# A helical minibinder against a bacterial DUF1801 protein

A loop tryptophan is the most distinctive residue at this site on a bacterial DUF1801 domain-containing protein, where it borders a patch of strands and charged loops. All structures and outcomes here are computed, and none is confirmed by experiment.

Target sequence: MQTNPKVDEFMDELEHPLKEELQVVRRIILEANPKMTEDIKWGGPTFSYGKNMATLTVRTKKFVHLFFQEGASIKDNSGLLDGDAEHVRVARFHSMEEVEEKKDDLVAVVEEFVRMQEAE

Starting binder, 67 residues: QKREELKAEIEQIFAEIKELVKSDPEEYQFFEMLLIEYKDADDEAELIEVLEDLKKFFKEAKKKLAQ

Predicted complex (target, then binder):
Amino acid sequence: MQTNPKVDEFMDELEHPLKEELQVVRRIILEANPKMTEDIKWGGPTFSYGKNMATLTVRTKKFVHLFFQEGASIKDNSGLLDGDAEHVRVARFHSMEEVEEKKDDLVAVVEEFVRMQEAE
Amino acid sequence: QKREELKAEIEQIFAEIKELVKSDPEEYQFFEMLLIEYKDADDEAELIEVLEDLKKFFKEAKKKLAQ
Repeated sequence: MQTNPKVDEFMDELEHPLKEELQVVRRIILEANPKMTEDIKWGGPTFSYGKNMATLTVRTKKFVHLFFQEGASIKDNSGLLDGDAEHVRVARFHSMEEVEEKKDDLVAVVEEFVRMQEAE
Repeated sequence: QKREELKAEIEQIFAEIKELVKSDPEEYQFFEMLLIEYKDADDEAELIEVLEDLKKFFKEAKKKLAQ
């Protein structure tokens, strides 16, 4: 697994009560596909496969916010992706246990996004 | 009262930002992200952070899209 030094620096400097959970979510996403890339956009780690897929934001301290920029178009049978906005969906994780519980669902969402980009 | 004043200010800026970015897909997605964070904000400290980020976004979007 290769990481972007810019994102590593962002995470190293971050003070957040759920910093470990943020890093595990980041690792799950990067390990789901070796071509997944990351950068800092919109104030947090942003993951891309051809185009932006998801952003971890760090403003709220109560849980992990993972936003999928085109989440409305991702087929998700698990209920991981929440919301009714026109395009964006959010996944929320309140603890390490919840990250582990939802890991397979997160991988499935990432894999569906990748399949969508490859079908284009 | 301060909470309600913060919410009113935040909502006014969201209305202006929405009109500014509605034709730019990437900026509109960020608008949607911030709106969700606002709805998840529970206390005054979180609302202040939302307001600060929103003002920064509005300023940057005006600069980028003003032509």

The binder's second helix lies across the site, with F30 against the target's tryptophan, W42, and M33 and I36 against the target's F67. Each variant makes one edit to the binder and is compared with the running best, initially the starting design.

## The loop around target H87

E32D is predicted to impair binding severely. The binder's E32 rests against target A85 through V88 and hydrogen-bonds to the backbone of E86, H87 and V88. With aspartate, no reliable bound arrangement emerges. The charge is the same, so the shorter side chain probably cannot reach that backbone.

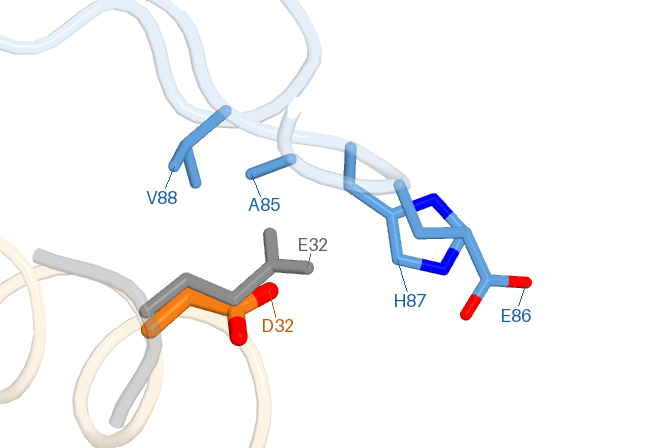
E32D beside target A85, E86, H87 and V88, with the old side chain gray, the new one orange and target residues blue. These views use one predicted model apiece and draw its polar contacts as dashes; the description keeps to bonds found in a majority of the models.

E32K is predicted to be harmful. Lysine removes a like-charge pairing with target E86, but it makes no lasting contact, and the binder shifts. Backbone NH groups suit a hydrogen-bond acceptor, which lysine is not.

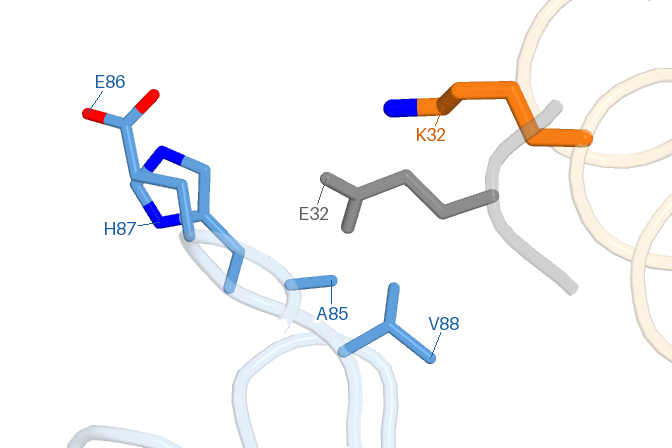
E32K with target A85, E86, H87 and V88.

## The surface around target R59 and W42

E37Q is predicted to impair binding. The binder's E37 forms a salt bridge with target R59, hydrogen-bonds to T57 and touches F67. Glutamine only grazes target T57 and H65. Since the two side chains are similar in size, the missing charge is the likely cause.

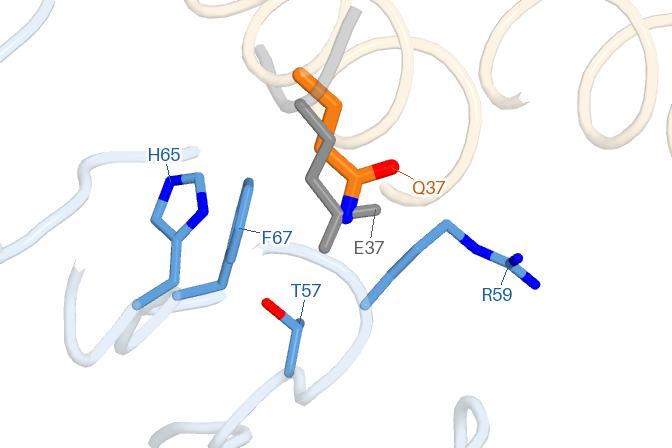
E37Q with target T57, R59, H65 and F67.

F30Y is predicted to improve binding. The ring still lies against target W42, and the new hydroxyl hydrogen-bonds to target R59. Tyrosine plausibly suits a spot between an aromatic and a polar neighbor. This variant becomes the running best.

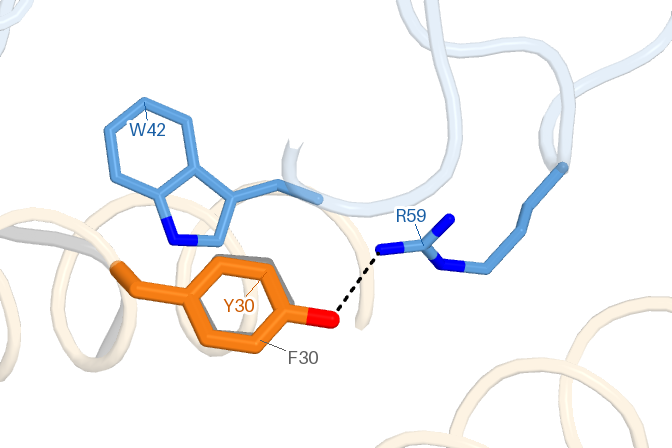
F30Y with target W42 and R59.

E27L is predicted to be very harmful. Neither side chain holds a contact with the target. The binder's Y30 loses its bond to target R59, and its M33 leaves target T55 and V88, but the contacts do not explain why.

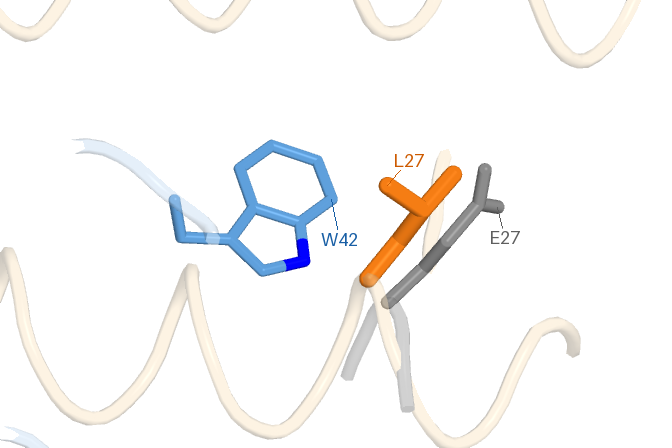
E27L near target W42.

E37D is predicted to be harmless, with no clear gain, so the running best keeps glutamate. Aspartate retains the salt bridge to target R59 and the contact with F67, and hydrogen-bonds to H65 in place of T57. Charge appears to matter more than length here.

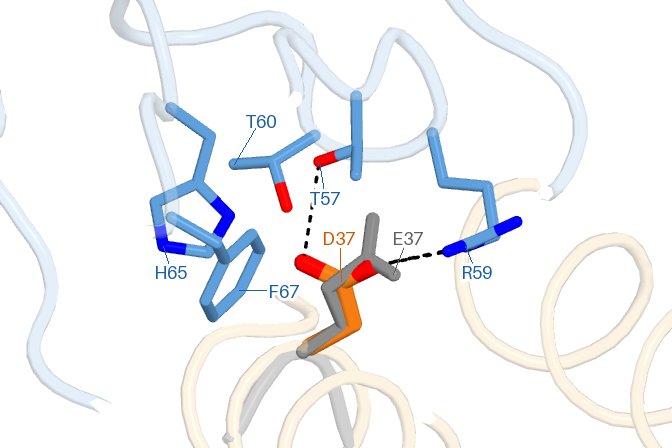
E37D with target T57, R59, T60, H65 and F67.

## From target F63 across to E70

D40I is predicted to leave binding about the same and is not carried forward. The binder's aspartate touches target F63, hydrogen-bonds to H65 and forms a salt bridge with R92. Isoleucine gives up both polar links, touches target T60 and F63, and bonds to K62 through its backbone. These contacts, with a new salt bridge from binder E49 to target R59, may offset the losses.

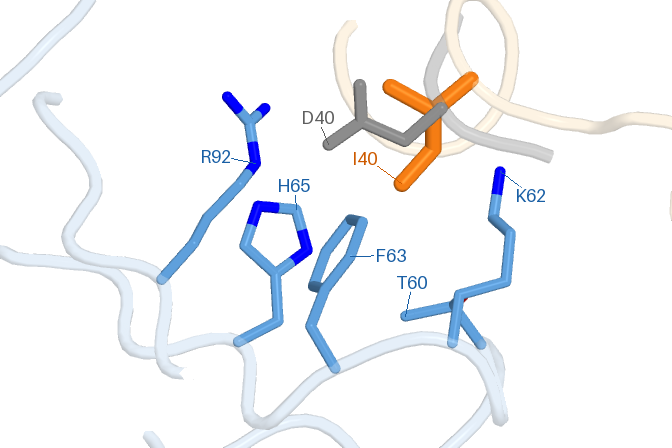
D40I with target T60, K62, F63, H65 and R92.

E32A is predicted to impair binding sharply. Alanine cannot supply glutamate's hydrogen bonds to the backbone of target E86, H87 and V88, and the binder again finds no dependable placement. All three replacements suggest that this loop needs both reach and a carboxylate.

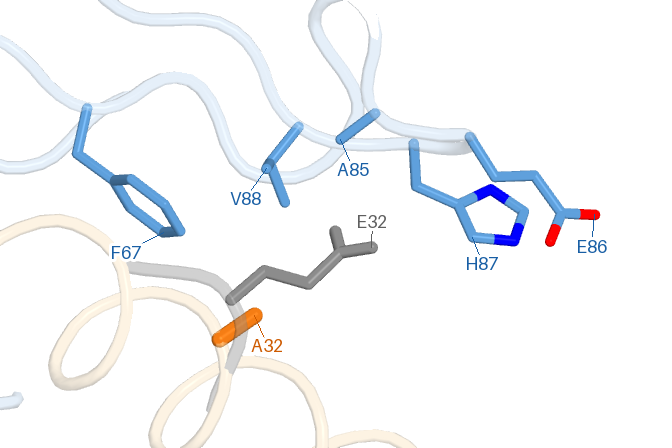
E32A with target F67, A85, E86, H87 and V88.

P25R is predicted to be helpful. Proline has no stable contact with the target, whereas the long, positive arginine forms a salt bridge with target E70 and a hydrogen bond to H87. The binder's Q29 also gains a hydrogen bond to the target's Q69 backbone and a contact with H87, so the benefit may extend beyond the arginine itself. The running best now carries F30Y and P25R.

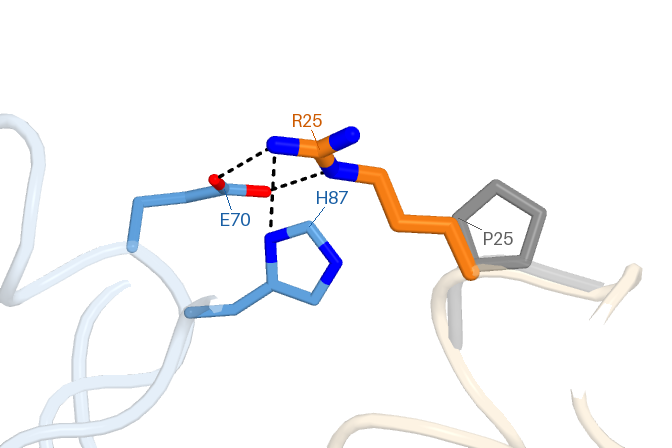
P25R with target E70 and H87.

## The binder's second and third helices

Y38A is predicted to impair binding. Neither residue has a persistent target contact, yet the neighboring binder E37 loses close contact with target R59 and H65, and binder E49 trades its salt bridge with target K61 for one with R59. The tyrosine may help hold the binder's helices in position.

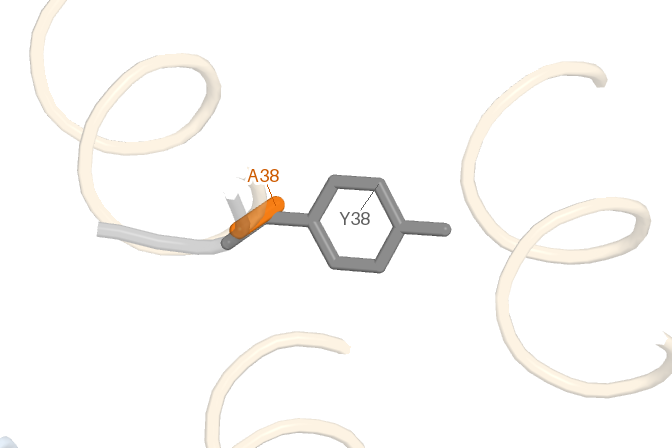
Y38A, with no target residue near enough to be drawn.

E46Y is predicted to do substantial harm. On the third helix, glutamate touches target T60 and hydrogen-bonds to the backbone of K61. Tyrosine loses that bond, instead touching target R59 and T60 and bonding to H65. Binder E37 loses close contact with R59 and H65, which suggests that the bulky ring intrudes on its partners.

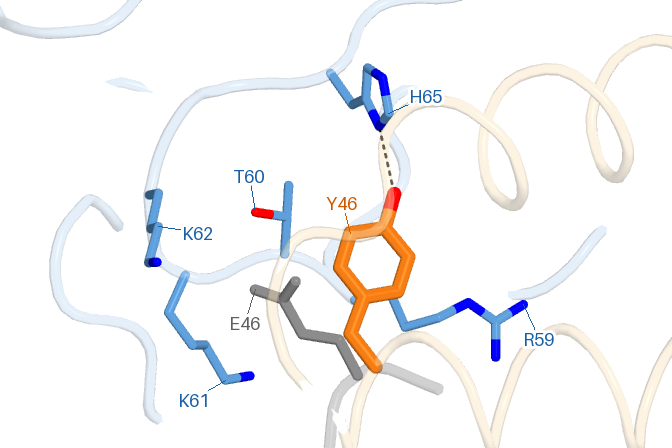
E46Y with target R59, T60, K61, K62 and H65.

## The central helix, from target Q69 to R59

Q29K is predicted to impair binding markedly. Glutamine hydrogen-bonds to the backbone of target Q69 and to E70. Lysine keeps the contacts with target Q69, H87 and V88 and forms a salt bridge with E70, but loses the backbone bond, while binder M33 leaves target T55 and V88. A charge pair apparently cannot replace the amide's fit.

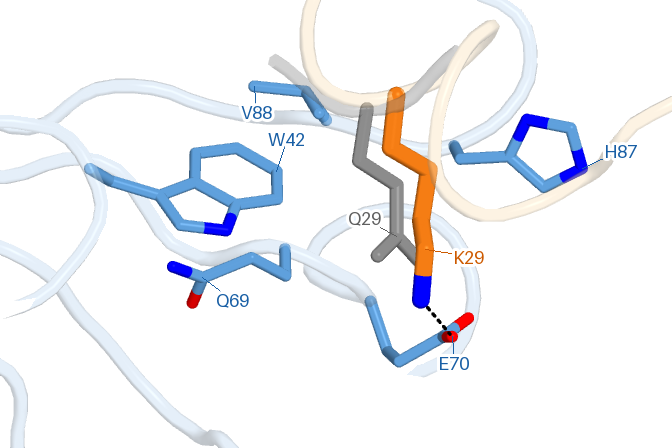
Q29K with target W42, Q69, E70, H87 and V88.

E37F is predicted to be highly harmful. The ring touches target T57 and R59 but makes neither glutamate's hydrogen bond nor its salt bridge. Binder M33 also loses target T55 and V88, so bulk may compound the loss of charge.

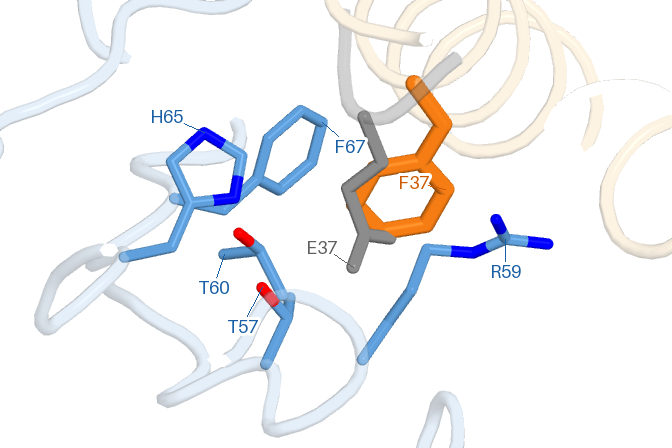
E37F with target T57, R59, T60, H65 and F67.

Y30L is predicted to impair binding greatly. Leucine still touches target W42, but binder E37 loses close contact with target T57 and H65. In this running best, Y30 already lacks its bond to target R59, so the loss more likely reflects a need for a broad, flat ring against the tryptophan.

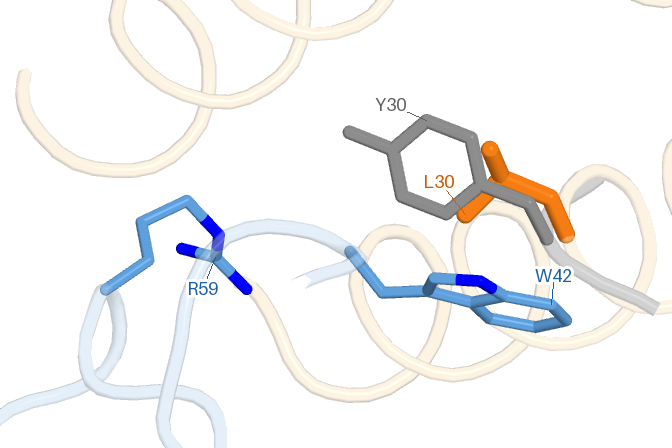
Y30L with target W42 and R59.

Q29L is predicted to be harmful. Leucine sits against target Q69, H87 and V88 as glutamine does, but cannot hydrogen-bond to Q69 or E70. Binder E32 also loses its bond to the target's E86 backbone. As with lysine, filling the space seems insufficient without the amide.

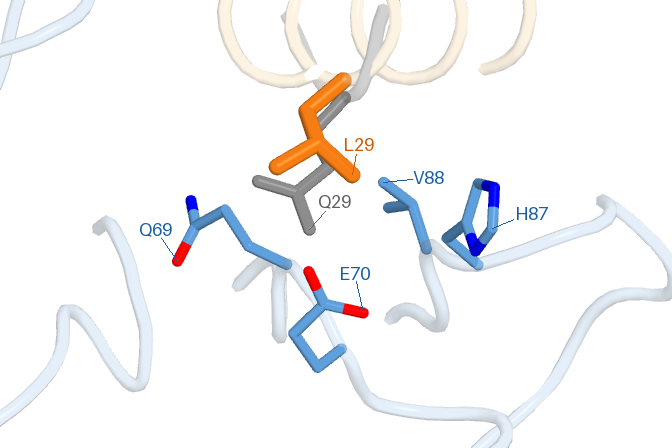
Q29L with target Q69, E70, H87 and V88.

E37L is predicted to impair binding. Leucine keeps only the contact with target F67, and binder D40 loses close contact with target F63 and H65. Of the replacements at 37, only aspartate holds level, which points to the negative charge facing target R59.

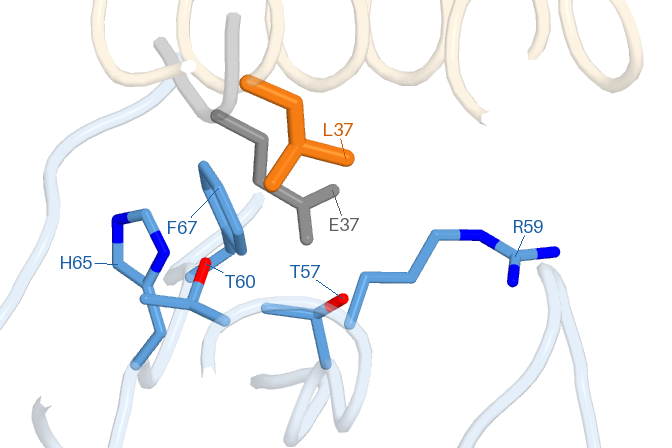
E37L with target T57, R59, T60, H65 and F67.

## What the site favors

The best design overall carries F30Y and P25R. It is predicted to bind far better than the start, with a confidently modelled interface.

Its sequence: QKREELKAEIEQIFAEIKELVKSDREEYQYFEMLLIEYKDADDEAELIEVLEDLKKFFKEAKKKLAQ

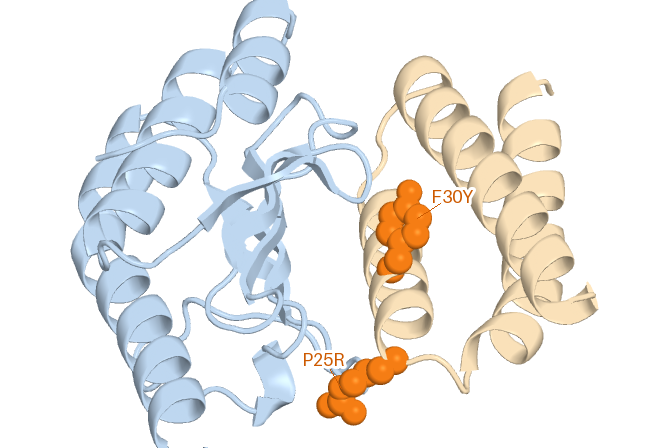
The whole final complex, with the target pale blue, the binder pale orange and the side chains that differ from the start as orange spheres.

The predictions favor a second helix with well-placed polar groups: glutamate at 32 for the backbone of target E86 to V88, either acid at 37 for R59, glutamine at 29 for Q69 and E70, and arginine at 25 for E70 and H87. Position 30 favors an aromatic ring against target W42, with tyrosine ahead of phenylalanine. Binder M33 and I36 provide nonpolar contact around target F67, though neither is varied here, and position 40 accepts aspartate or isoleucine.

The predictions disfavor shortening or reversing the charge at 32, neutralizing 37, replacing the amide at 29 even with a complementary charge, and putting leucine at 30 or tyrosine at 46. They also favor keeping the binder's E27 and Y38, although neither holds a direct contact with the target.